Q: The target is a molybdenum cofactor biosynthesis protein from Corynebacterium.

Target sequence: MAEQIPGRGVVIVASTRAARGVYRDETGPRLASWLEGRGLEVGEPRVVADRDVAAAVAEALAPPRPRVLITTGGTGIGPEDQTVEAVYPHLERELPGIVQELIRRGVEHGPASAVLTRGVAGLVGDTFVATLPGSPGAVEDGIAVIDPILGHLVGQARGGENHANHGSHGNHG

Starting minibinder: MTPREVRAWFLRTPLTFLRTLAGIIIRYLESPDRGSAEGRRAFRRRLRMNFAFHRSQMRQIREEYREARRRERERRQ

A: Every structure and outcome here is computed, not measured.

Q: The binder's Arg45 grazes the target's Tyr88, Leu91 and Glu94, and Arg46 packs against the target's Pro89, Leu91 and Glu92. If I change arginine 45 to glycine and arginine 46 to valine, does predicted binding go down?

A: Yes, sharply, and no reliable pose emerges. Two long, positive side chains disappear beside target glutamates, and glycine may also loosen the binder's second helix.

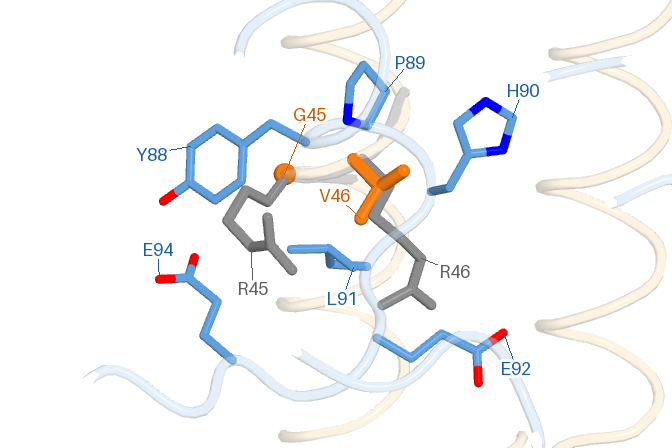
Arginine 45 to glycine and arginine 46 to valine, overlaid on the parent's pose, with old side chains gray, new ones orange and target residues, including Tyr88 and Glu92, blue. Each close-up shows one of several predicted models, with close polar atoms joined by dashes; a bond that most other predictions lack is treated as absent in the text.

Q: The binder's Phe53 lies against the target's Ala54, Gln82, Glu85 and Ala86. Say whether arginine 46 to lysine with phenylalanine 53 to leucine raises predicted binding.

A: It does, and this mutant becomes the parent. Lys46 packs against the target's Tyr88 and Pro89 and hydrogen-bonds to Leu91's backbone, while Leu53 keeps Phe53's partners except Ala54. The binder's Arg45 gains a hydrogen bond to the target's Tyr88, though a few contacts elsewhere go. The helix may sit better, through either replacement.

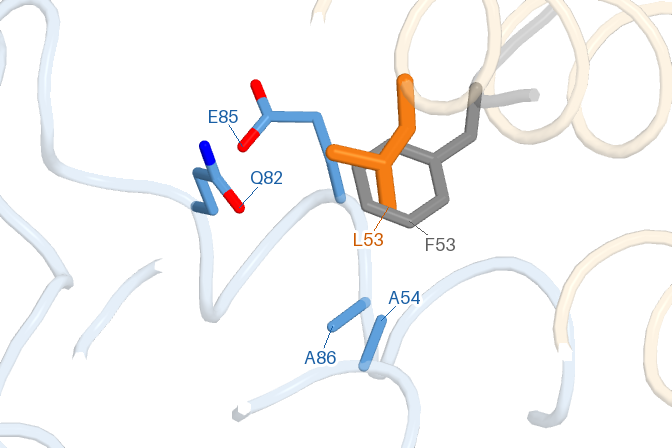
Phenylalanine 53 to leucine, with the target's Ala54, Gln82, Glu85 and Ala86.

Q: In the binder's first helix, Leu11 has no lasting target contact and Thr20 touches the target's His90. Do leucine 11 to arginine and threonine 20 to valine make a weaker predicted binder?

A: No, a stronger one, so both carry forward. Arg11 also stays off the target, and Val20 still meets His90. Trading a hydroxyl for a methyl may suit packing against that ring, though Arg11 could help indirectly.

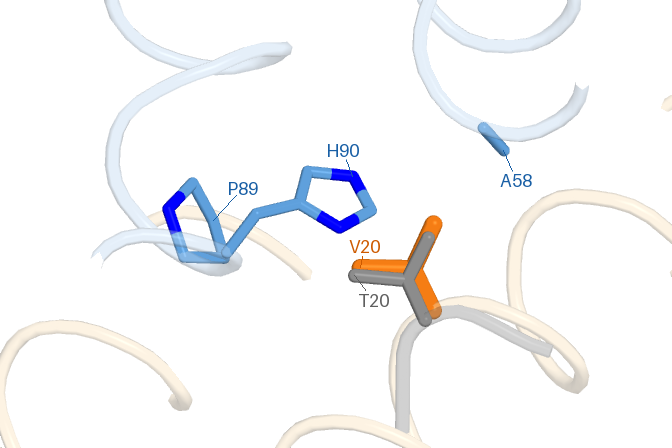
Threonine 20 to valine, with the target's Ala58, Pro89 and His90.

Q: The binder's Thr16 rests on the target's Ala54 and Ala55, and Leu53 on the target's Gln82, Glu85 and Ala86. In what direction, if any, would threonine 16 to tyrosine and leucine 53 to tryptophan move predicted binding?

A: Far downward, with no dependable pose. The target's alanines probably let the helices approach closely, leaving little room for large rings.

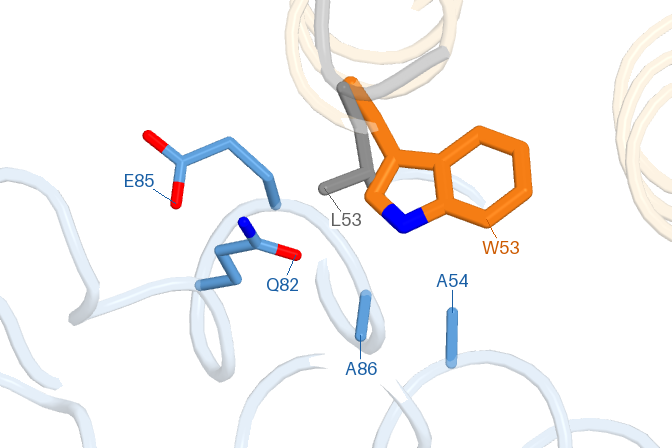
Leucine 53 to tryptophan, with the target's Ala54, Gln82, Glu85 and Ala86.

Q: The binder's Lys46 touches the target's Tyr88, Pro89 and Leu91, while Asn50 only brushes that proline. With lysine 46 to alanine and asparagine 50 to isoleucine, is the mutant predicted to bind less well than the parent?

A: Yes, much less well, and its placement is uncertain. Alanine cannot supply lysine's reach or hydrogen bond, although isoleucine may contribute to the loss.

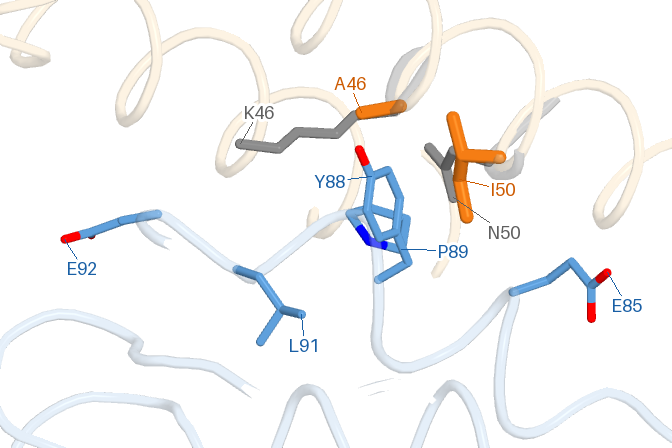
Lysine 46 to alanine and asparagine 50 to isoleucine, overlaid on the parent's pose near the target's Tyr88, Pro89 and Leu91.

Q: The binder's Arg12 forms a salt bridge with the target's Asp52, close to the target's like-charged Arg51; the binder's Ala42 has no stable contact. If I introduce arginine 12 to glutamate and alanine 42 to arginine, does modelled binding fall?

A: Yes, it drops. Neither new residue holds onto the target. Losing the salt bridge plausibly outweighs any relief from repulsion.

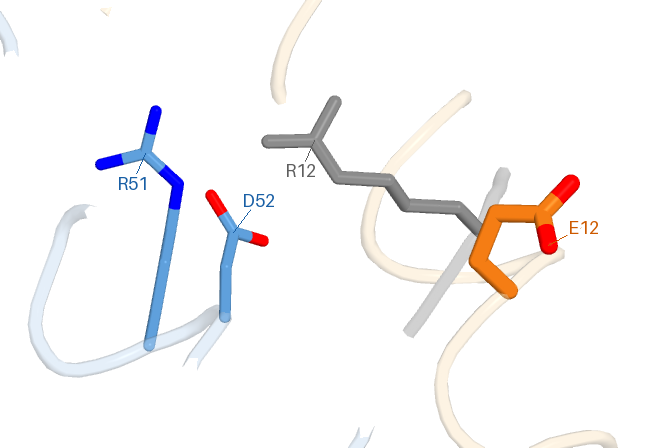
Arginine 12 to glutamate, with the target's Arg51 and Asp52.

Q: Say whether predicted binding rises with alanine 42 to leucine, at that non-contacting position, and lysine 46 to leucine, at the residue bonded to the target's Leu91 backbone.

A: It doesn't; it falls steeply, leaving no trustworthy pose. Valine, alanine and leucine at binder position 46 all accompany large losses, suggesting a need for a long hydrogen-bond donor, though none appears alone.

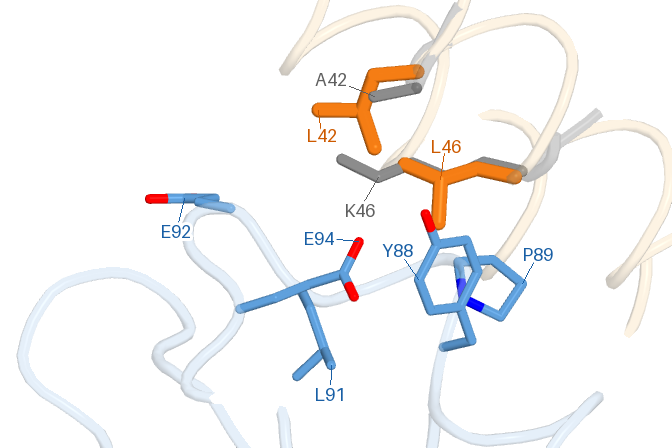
Alanine 42 to leucine and lysine 46 to leucine, overlaid on the parent's pose near the target's Tyr88, Pro89 and Leu91.

Q: The binder's Met1, in a loop, touches the target's Arg51, and Val20 meets the target's His90. Do methionine 1 to glutamine and valine 20 to tyrosine weaken predicted binding?

A: Yes, greatly, and the pose is unresolved. Tyrosine probably overfills a space that accommodates threonine or valine, but the loop replacement may matter too.

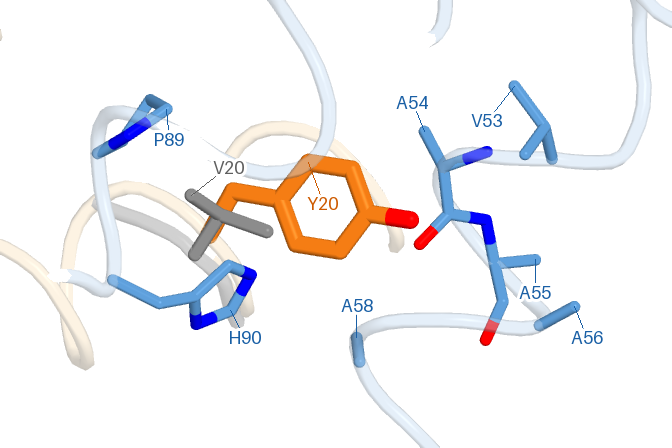
Valine 20 to tyrosine, overlaid on the parent's pose near the target's Ala54, Ala58, Pro89 and His90.

Q: The binder's Arg45 and Met49 both lie against the target's Tyr88, and Met49 also reaches the target's Glu85. Which way, if at all, do arginine 45 to leucine and methionine 49 to alanine move computed binding?

A: Steeply down, without a credible pose. Leucine lacks arginine's polar tip and alanine offers little packing surface, so the grip around Tyr88 likely suffers.

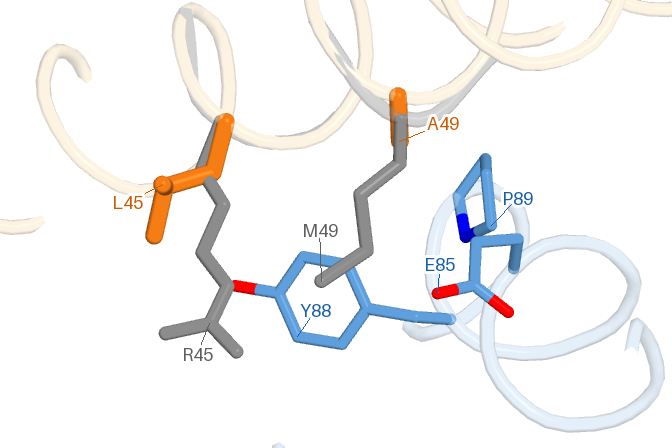
Arginine 45 to leucine and methionine 49 to alanine, overlaid on the parent's pose beside the target's Glu85, Tyr88 and Pro89.

Q: Take that same Met49 and the binder's Asn50, which skims the target's Pro89. With methionine 49 to valine and asparagine 50 to threonine, is predicted binding poorer than the parent's?

A: No, it is better, making this the new parent. Val49 keeps the target's Glu85 and Tyr88 and adds Pro89, which Thr50 only skims. Compact valine may fill this spot more snugly than flexible methionine or tiny alanine, though threonine could share the credit.

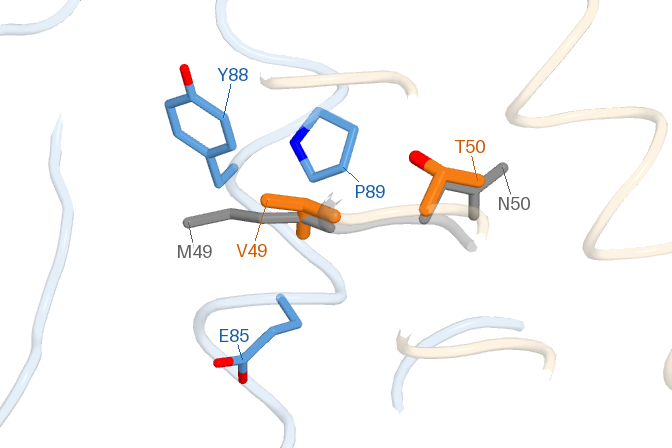
Methionine 49 to valine and asparagine 50 to threonine, with the target's Glu85, Tyr88 and Pro89.

Q: The binder's Arg27 makes a salt bridge with the target's Glu92, and Leu53 sits on the target's Gln82, Glu85 and Ala86. If I try arginine 27 to asparagine and leucine 53 to methionine, does predicted binding go down?

A: Yes, a long way. Asn27 still touches Glu92 but loses the salt bridge, and Met53 trades Gln82 for the target's Ala54. Either the missing charge or the shifted packing could be responsible.

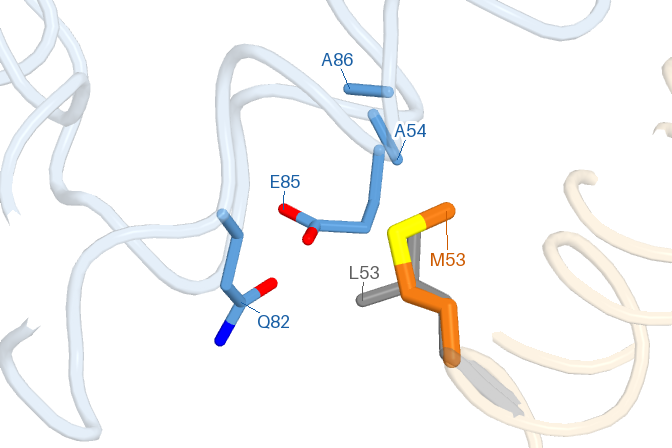
Leucine 53 to methionine, with the target's Ala54, Gln82, Glu85 and Ala86.

Q: The binder's Arg12 still pairs with the target's Asp52, while its neighbor Thr13 has no regular contact. Say whether arginine 12 to glutamate with threonine 13 to valine raises predicted binding.

A: It doesn't; it lowers it. Neither engages the target, although the binder's Gln60 gains a hydrogen bond to the target's Gln82. A second loss with Glu12 strengthens the case for that salt bridge.

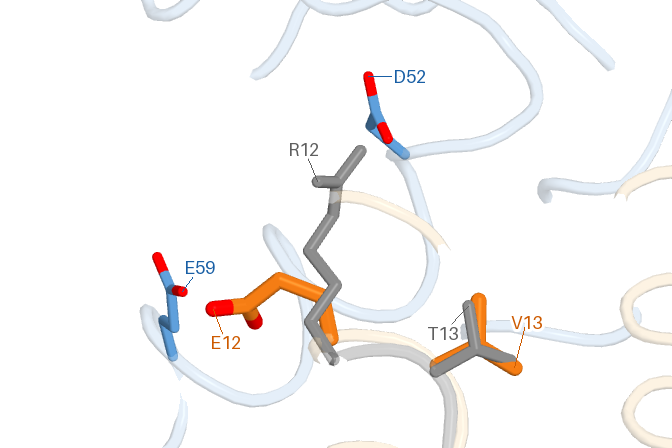
Arginine 12 to glutamate and threonine 13 to valine, with the target's Asp52 and Glu59.

Q: The binder's Ile24 packs against the target's Pro89, and Leu53 against the target's Gln82, Glu85 and Ala86. Do isoleucine 24 to leucine and leucine 53 to lysine give a weaker predicted binder?

A: Yes, much weaker. Leu24 retains Pro89, and Lys53 hydrogen-bonds to Gln82 while touching Glu85 and Ala86. The contacts alone don't explain the drop; partly burying lysine's charge may be costly.

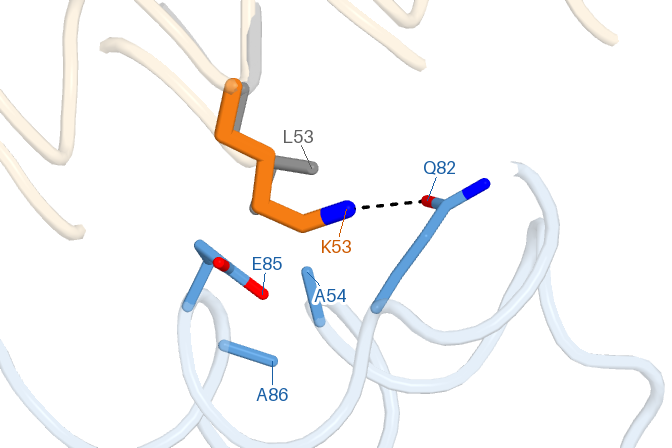
Leucine 53 to lysine, with the target's Ala54, Gln82, Glu85 and Ala86.

Q: The binder's Ala42 now grazes the target's Tyr88, and Gln57 hydrogen-bonds to the target's Gln82 and Arg51 backbone. Where, if anywhere, do alanine 42 to serine and glutamine 57 to arginine move predicted binding?

A: Downward. Ser42 loses that light touch. Arg57 keeps both bonds and packs against Arg51, and the binder's Ser56 also bonds to Gln82. Added contacts don't account for a decline, but neighboring positive charges might.

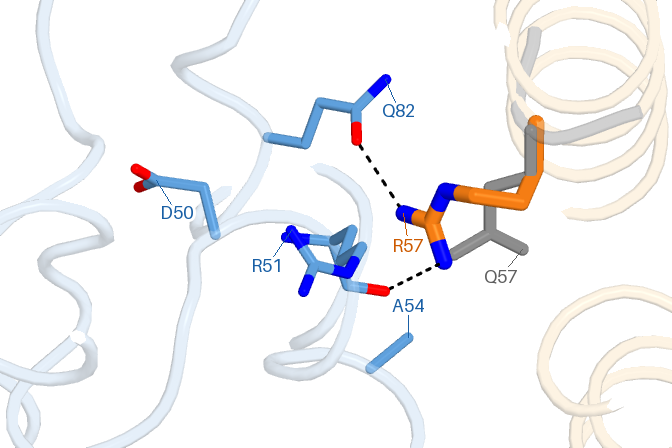
Glutamine 57 to arginine, with the target's Asp50, Arg51, Ala54 and Gln82.

Q: The binder's Trp9 lies against the target's Arg51, while Ile61 makes no persistent contact. With tryptophan 9 to alanine and isoleucine 61 to valine, is the mutant expected to bind less well than the parent?

A: Yes, less well. Neither new residue holds a target contact. Aromatic rings pair favorably with arginine, so losing tryptophan is the likelier cause.

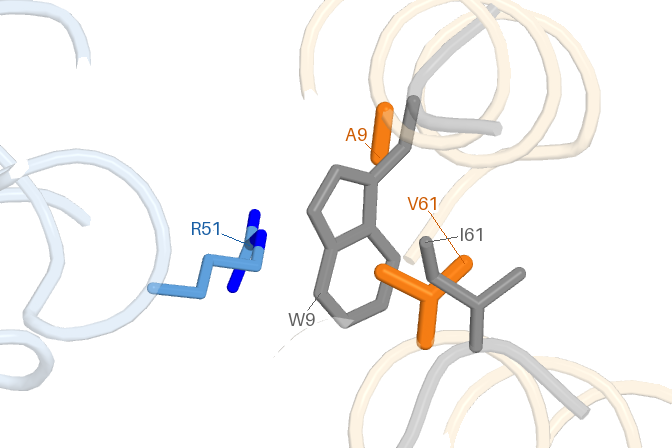
Tryptophan 9 to alanine and isoleucine 61 to valine, with the target's Arg51.

Q: Which design is best overall?

A: The one carrying Arg11, Val20, Lys46, Val49, Thr50 and Leu53, predicted to bind far better than the start, with a confidently modelled interface.

Final sequence: MTPREVRAWFRRTPLTFLRVLAGIIIRYLESPDRGSAEGRRAFRRKLRVTFALHRSQMRQIREEYREARRRERERRQ

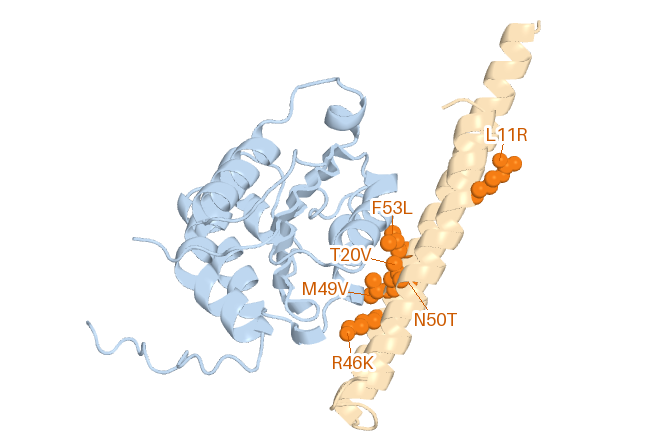
The final complex, with the target pale blue, the binder pale orange and side chains that differ from the start as orange spheres.

Q: What does this target want from a binder?

A: With the caveat that every replacement comes paired, the predictions favor a modestly sized core: binder Val20, Ile24, Val49 and Leu53 against the target's Gln82 to His90 stretch, and small Thr16 against its Ala54 and Ala55.

Around that core they favor long, positive binder residues: Arg12 for the target's Asp52, Arg27 for Glu92, Arg45 for Tyr88 and Glu94, and Lys46 for Leu91's backbone. The target's Arg51 appears to suit an aromatic at binder position 9 and a neutral hydrogen-bonding side chain at 57.

They disfavor large rings at binder positions 16, 20 and 53, methionine or lysine at 53, alanine at 49, glutamate at 12, and uncharged replacements at 27, 45 and 46.